Interviewer: The target is an Hpt domain-containing protein: MCFSQLLVLIGVDAPDAVARFGGQEALLRRFLLKFPQDPTFGALDAAHNAGDIEALTRQVHTLKGVTANLGLAPLSRLAADYLAALRAGTPLSALDAQYQALCAEYRRVTEAIVQFSAGNPA

The starting antibody Fv, numbered sequentially along each chain, is: VH: EVQLVQSGAEVKKPGASVKVSCKASGYTFTSYSMHWVRQAPGQGLEWIGYIDPKDGTTTYRRKFQGRVTMTADTSTSTVYMELSSLRSEDTAVYYCARVSYETFAFDYWGQGTLVTVSS VL: DVQVTQSPSSLSASVGDRVTITCRSSQSSSDFFAIYGLSWYLHKPGKAPQLLIYEASNRASGVPDRFSGSGSGTDFTLTISSLQPEDFATYYCQQLDLPRVTFGQGTKVEIK

Folding the sequences together gives this model.
């Protein structure tokens, strides 16, 4: 799998994402390949399981920002929608389906990137 | 060994332009972006912008937009930075520095070029 | 634009001292871009700057182990565990302000 195929698989709009990086596709690639190492989602999941709404909201806001800058559009949209629901005061019990969709998309994206990295060592 | 060798010192009048060169050797020129950083007397380092020599893509710090132009010549492994409409506050030592996309850090620097703008 | 402030602006120290310099950003979107886009440099008059630390904590090739970097979020630290005569210089942090770069104002380390 080449890098352009990875971008399609994980839902990155390449022209828009590259523009955020000043036209530097290699820089976008560098940060995308580091994304699975970002601890935000681990902290997000821990806050969710602890019922810590303030910490959860902060981590979801961070995830939304990181994924938007990387061009991970489906994941960023799921994070944005979840964040809006949290800020509206929606209880976690009513958000289980949204949370599971967020986790599933995160896993799909990060597993694809890790597989690409294993087949394309730097 | 990686080397970045810059053109010599320049003295210019206000309103003029200056073009500084940076010749690279010891590595694959198109695999690293080239950045320009300056230091005015008594001041810190100030990032100006970069060029990717592979395709000529540039990004400049907002305050230099419209006054700076960076170009690359892959046949000579040389990057140029041209600064126009010079003012006295543009007096500085101008450095080129390369960046590895793998570290996003300035790992090698040119020796610097003093540009003096005086009436 | 991101504002990057180093602390202190200058300090006086003796050979053998432990020196700590901080670099603070006016904004942070996440540790992700802050850590992987953060570098430290040493600069002496009449010389080119020298890379010390990249990605917040990784020493560049040939940099002595007395130099270390740490931090996250908006706050990063460069530590020199035992200052040597060649370490009297001005130190700069560099942060990624995607797609641009911002340097801190510098910290001058002077002999006491």
């Amino acid at each position: 799998m080449c890098f352009s195929q990875l971008l399609v698989l994980i839902g990155v709009d390449a022209p828009d994402a590259v523009a955020r990086f000043g036209g530097q596709e290699a820089l976008l690639r560098r940060f995308l390949l580091k994304f699975p190492q970002d601890p935000t989602f681990g902290a997000l999941d821990a806050a969710h399981n602890a019922g810590d709404i303030e910490a959860l909201t902060r981590q979801v806001h961070t995830l939304k920002g990181v994924t938007a800058n990387l061009g991970l559009a489906p994941l960023s949209r799921l994070a944005a929608d979840y964040l809006a629901a949290l800020r509206a005061g929606t209880p976690l019990s009513a958000l289980d389906a949204q949370y599971q969709a967020l986790c599933a998309e995160y896993r799909r994206v990060t597993e694809a990137i890790v597989q690409f990295s294993a087949g394309n060592p730097a | 060994e990686v080397q970045l060798v810059q053109s010599g010192a320049e003295v210019k009048k206000p309103g003029a332009s200056v073009k500084v060169s940076c010749k690279a050797s010891g590595y694959t020129f198109t695999s690293y972006s080239m950045h320009w950083v300056r230091q005015a007397p008594g001041q810190g380092l100030e990032w100006i912008g970069y060029i990717d020599p592979k395709d000529g893509t540039t990004t400049y710090r907002r305050k230099f937009q419209g006054r700076v132009t960076m170009t690359a010549d892959t046949s000579t492994s040389t990057v140029y930075m041209e600064l126009s409409s010079l003012r006295s506050e543009d007096t500085a030592v101008y450095y080129c520095a390369r960046v590895s996309y793998e570290t996003f850090a300035f790992d090698y620097w040119g020796q610097g070029t003093l540009v003096t703008v005086s009436s | 634009d991101v504002q990057v402030t180093q602390s202190p602006s200058s300090l006086s120290a003796s050979v053998g001292d432990r020196v700590t310099i901080t670099c603070r950003s006016s904004q942070s979107s996440s540790d992700f871009f802050a850590i992987y886009g953060l570098s430290w440099y040493l600069h002496k008059p009449g010389k080119a700057p020298q890379l010390l630390i990249y990605e917040a904590s990784n020493r560049a090739s040939g940099v002595p182990d007395r130099f270390s970097g740490s931090g996250s979020g908006t706050d990063f630290t460069l530590t020199i565990s035992s200052l040597q005569p060649e370490d009297f210089a001005t130190y700069y942090c560099q942060q990624l302000d995607l797609p641009r770069v911002t340097f801190g104002q510098g910290t001058k380390v002077e002999i006491k």

Designer: All structures and binding effects here are model predictions, not experimental findings.

Interviewer: Does tyrosine in place of both light Phe32 and light Leu98 make a better or worse binder?

Designer: A far worse one, by prediction. In the start, our reference, light Phe32 nestles among target Phe31, Lys34, Phe35, Asp38, Val66 and Leu70, while light Leu98 meets target Phe21. Burying a hydroxyl may be costly, but the variant has no reliable pose to inspect.

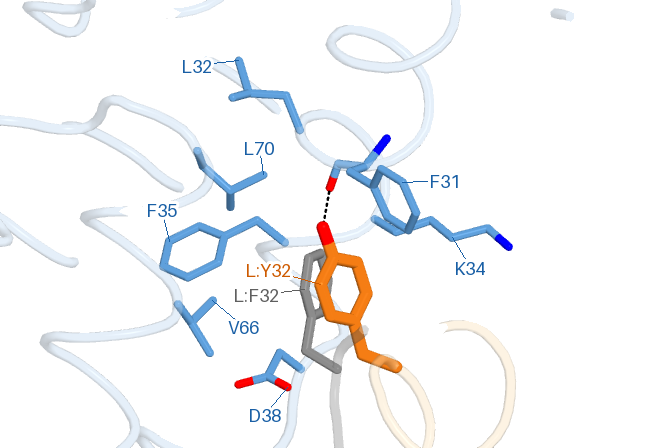
Tyrosine (orange) in place of light Phe32 (gray), with target Phe31, Phe35 and Val66 (blue). Throughout, dashed lines are the polar contacts of just the one model drawn; only those that persist from model to model count as bonds in the text.

Interviewer: With leucine in place of heavy Phe104 and phenylalanine in place of light Tyr36, would binding suffer?

Designer: No, predicted binding improves, and this becomes the reference. Heavy Leu104 keeps target Leu27 and adds Arg30 and Phe31; light Phe36 still touches target Phe31 and Lys34. Heavy Tyr101 also gains a hydrogen bond to target Gln24. Either change could be responsible.

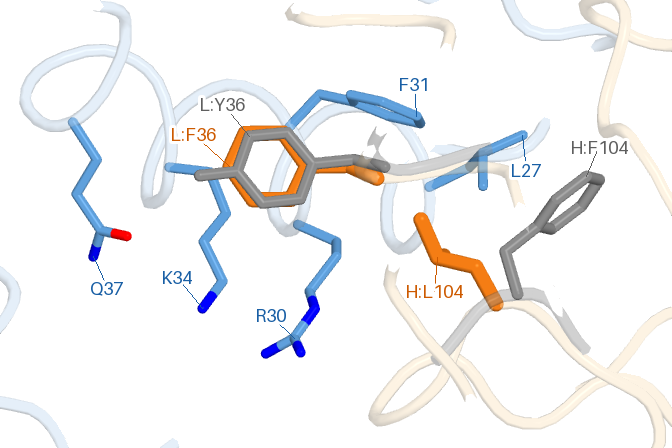
Leucine in place of heavy Phe104 and phenylalanine in place of light Tyr36, with target Leu27, Arg30 and Phe31.

Interviewer: Claim: proline in place of light Phe32, with lysine in place of light Glu55, beats the reference. Agree?

Designer: Disagree; modelled binding is far worse, and the pose is uncertain. Light Glu55 forms salt bridges with target Arg30 and Lys34, which probably repel lysine, while proline removes a well-buried aromatic ring.

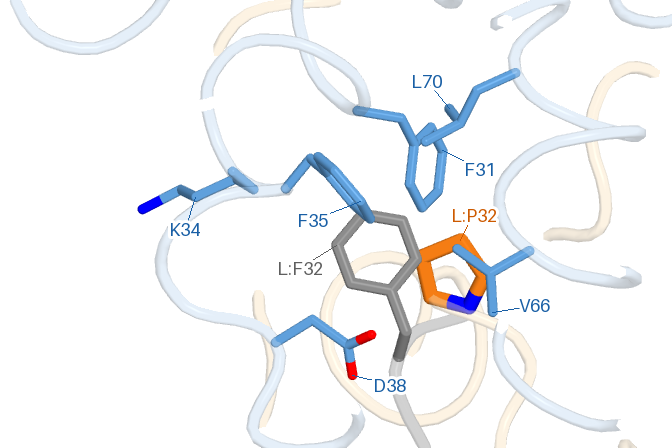
Proline in place of light Phe32, overlaid on the earlier pose, with target Phe31 and Phe35.

Interviewer: Better or worse with threonine in place of heavy Ser33 and phenylalanine in place of heavy Leu104?

Designer: Neither; predicted binding stays comparable, so the reference stands. Threonine rests against target Gln24, which serine only grazes, while phenylalanine keeps target Leu27 and Arg30 but loses Phe31.

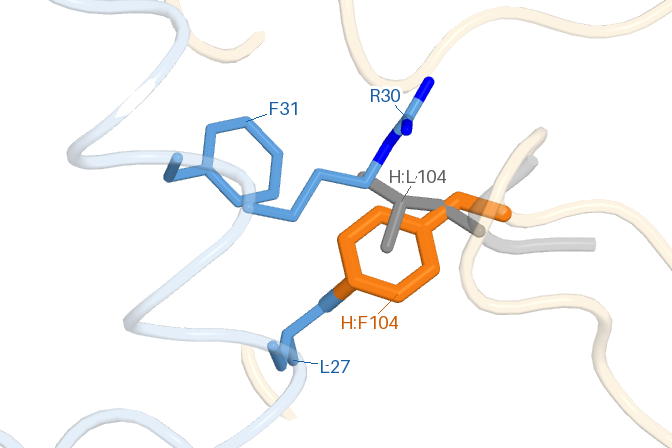
Phenylalanine in place of heavy Leu104, with target Leu27, Arg30 and Phe31.

Interviewer: Would tyrosine in place of light Phe36 and alanine in place of light Pro99 hurt binding?

Designer: No, computed binding improves greatly, and both carry forward. Tyrosine keeps target Phe31 and Lys34, and alanine meets target Phe21 where proline meets Gly22. Removing proline may let the loop settle differently, but the contacts hardly explain so large a gain.

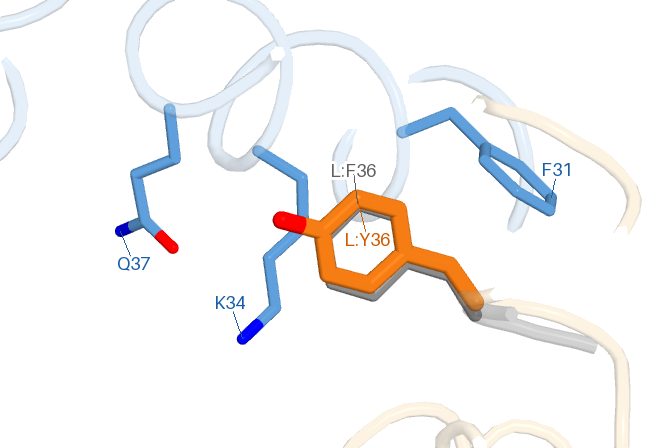
Tyrosine in place of light Phe36, with target Phe31, Lys34 and Gln37.

Interviewer: Claim: asparagine in place of light Phe33, with tyrosine in place of light Leu98, binds better. Agree?

Designer: Disagree; it is predicted to be far worse. Light Phe33 covers target Phe21, Phe31, Val66, Asn69 and Leu70, whereas asparagine merely brushes that patch. Tyrosine adds a hydrogen bond to target Asn69, apparently too little to offset the lost hydrophobic contact.

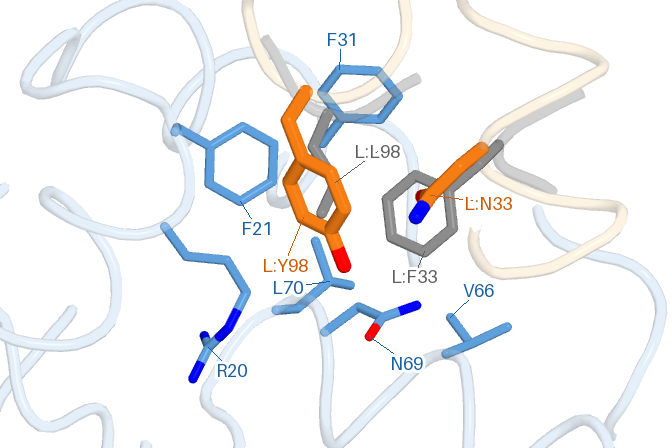
Asparagine in place of light Phe33 and tyrosine in place of light Leu98, with target Phe21, Phe31 and Asn69.

Interviewer: Do aspartate in place of light Phe32 and glutamate in place of light Leu98 help or harm?

Designer: They harm predicted binding severely, leaving no dependable pose. Both original side chains lie against target aromatic rings, where carboxylates would probably shed water with little compensation.

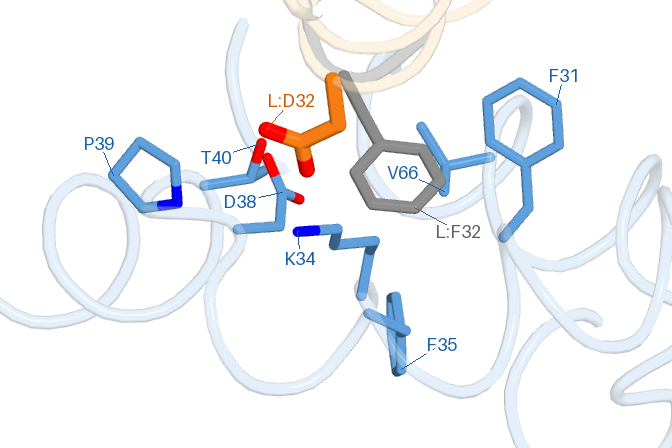
Aspartate in place of light Phe32, overlaid on the earlier pose, with target Phe31, Phe35 and Asp38.

Interviewer: Would binding suffer with isoleucine in place of heavy Tyr101, methionine in place of light Phe32 and tryptophan in place of light Tyr36?

Designer: Yes, badly, in the model. Isoleucine loses the hydrogen bond to target Gln24, methionine loses target Lys34 and Val66, and tryptophan trades target Phe31 for Gln37. Heavy Tyr50 also loses its hydrogen bond to the backbone of target Gly22.

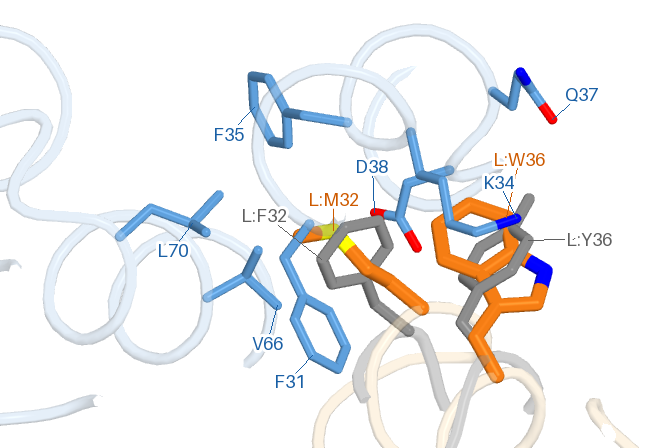
Methionine in place of light Phe32 and tryptophan in place of light Tyr36, with target Phe31, Lys34 and Gln37.

Interviewer: Claim: methionine in place of both light Phe33 and light Leu96 improves on the reference. Agree?

Designer: Disagree; expected binding is worse. Light Met33 gives up target Val66 and Leu70, and light Met96 shifts from target Phe31 to Leu27. Shape seems to matter as well as hydrophobicity.

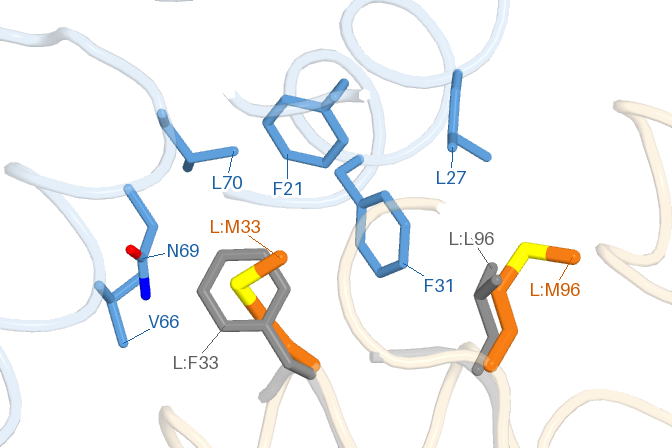
Methionine in place of light Phe33 and Leu96, with target Phe21, Leu27 and Phe31.

Interviewer: Better or worse with isoleucine in place of both heavy Leu104 and light Glu55, plus asparagine in place of light Ser30?

Designer: Far worse, as computed. Heavy Ile104 keeps target Arg30 and Phe31, and light Asn30 remains peripheral. Light Ile55 loses the salt bridges to target Arg30 and Lys34, a plausible cost that this trial does not isolate.

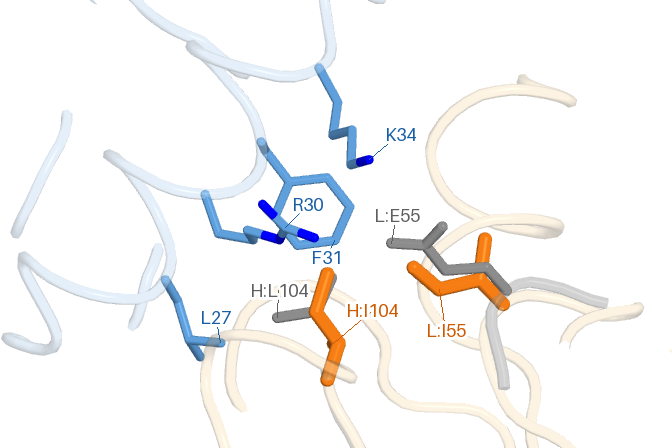
Isoleucine in place of heavy Leu104 and light Glu55, with target Arg30, Phe31 and Lys34.

Interviewer: Would aspartate in place of heavy Leu104, methionine in place of light Phe32 and phenylalanine in place of light Tyr36 weaken binding?

Designer: Yes, predicted binding drops sharply. Heavy Asp104 and light Phe36 both lose target Phe31, and light Met32 loses target Leu70. Contact with target Arg30 may not repay placing a charge beside hydrophobic surface.

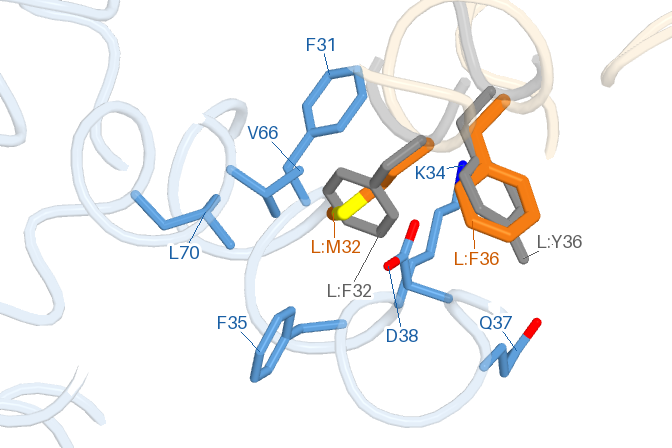
Methionine in place of light Phe32 and phenylalanine in place of light Tyr36, with target Phe31, Lys34 and Leu70.

Interviewer: Claim: phenylalanine in place of both heavy Val99 and heavy Leu104, with isoleucine in place of light Ser29, binds better. Agree?

Designer: Agree, it is predicted to, and becomes the reference. Heavy Val99 only skims target Gln24, whereas both new rings reach target Leu27; light Ile29 makes no lasting contact. Covering that leucine may outweigh light Phe32 losing target Leu70 and light Tyr36 losing target Phe31.

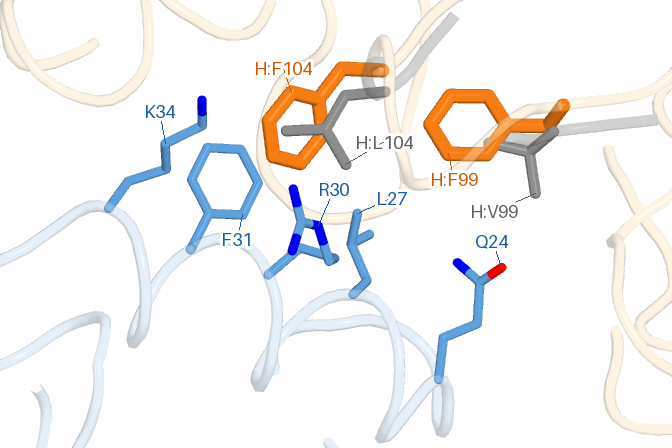
Phenylalanine in place of heavy Val99 and Leu104, with target Leu27, Arg30 and Phe31.

Interviewer: Better or worse with glutamate in place of heavy Phe99, isoleucine in place of light Ser30 and tyrosine in place of light Ala99?

Designer: Much worse, the model says. Glutamate nearly loses target Leu27. Isoleucine gains target Gly65, and tyrosine spreads from target Phe21 to Arg20 and Gly22, so added contact is no guarantee. Charge or crowding could be responsible.

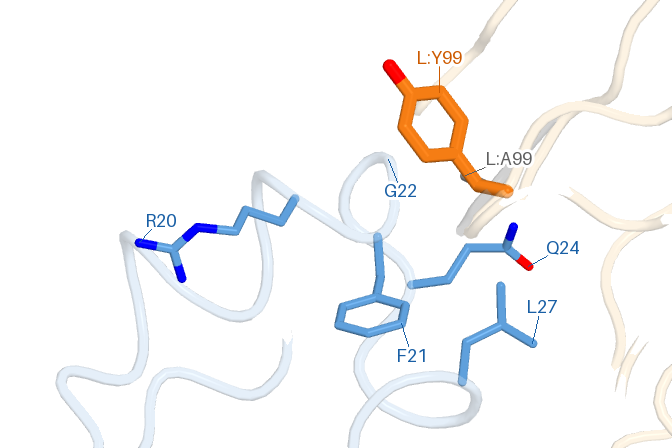
Tyrosine in place of light Ala99, with target Arg20, Phe21 and Gly22.

Interviewer: With asparagine in place of heavy Tyr101 and leucine in place of light Phe32, would binding suffer?

Designer: Yes, the predicted loss is large. Asparagine keeps target Ala26 and Leu27 but loses hydrogen bonds to Gln24 and Arg30. Leucine, smaller than phenylalanine, no longer reaches target Val66.

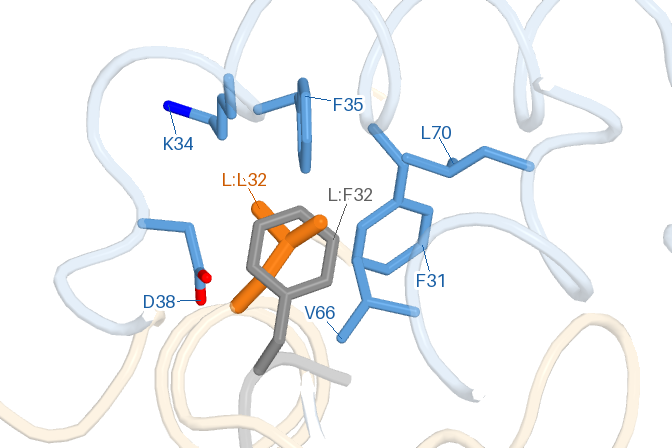
Leucine in place of light Phe32, with target Phe31, Phe35 and Val66.

Interviewer: Which design is best overall?

Designer: The current reference, predicted to bind far better than the start: VH: EVQLVQSGAEVKKPGASVKVSCKASGYTFTSYSMHWVRQAPGQGLEWIGYIDPKDGTTTYRRKFQGRVTMTADTSTSTVYMELSSLRSEDTAVYYCARFSYETFAFDYWGQGTLVTVSS VL: DVQVTQSPSSLSASVGDRVTITCRSSQSISDFFAIYGLSWYLHKPGKAPQLLIYEASNRASGVPDRFSGSGSGTDFTLTISSLQPEDFATYYCQQLDLARVTFGQGTKVEIK

Its net changes are phenylalanine in place of heavy Val99, isoleucine in place of light Ser29 and alanine in place of light Pro99.

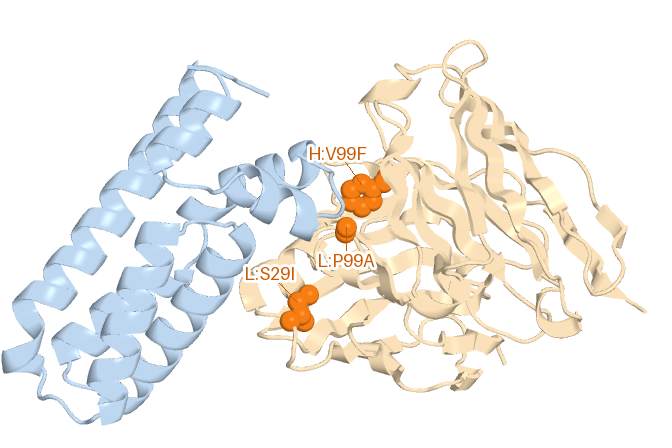
The final complex, with the target pale blue, the binder pale orange and side chains differing from the start as orange spheres.

Interviewer: What does this target want from a binder?

Designer: The predictions favor phenylalanines at light 32 and 33, covering the hydrophobic patch around target Phe31 and Val66, supported by light Leu96 and Leu98. Near target Leu27 they favor hydrophobic side chains at heavy 99 and 104, with phenylalanine or leucine workable at the latter. Light 36 accommodates tyrosine or phenylalanine, and a small alanine suits light 99.

Around that core, they favor light Glu55 pairing with target Lys34, heavy Glu102 with target Arg30, and heavy Tyr50 and Tyr101 hydrogen bonding to target Gln24. They disfavor charged or polar replacements in the hydrophobic patch, exchanging its aromatic rings on light 32 and 33 for aliphatic side chains, and removing the acid at light 55. Because every trial combines changes, these individual preferences remain inferences.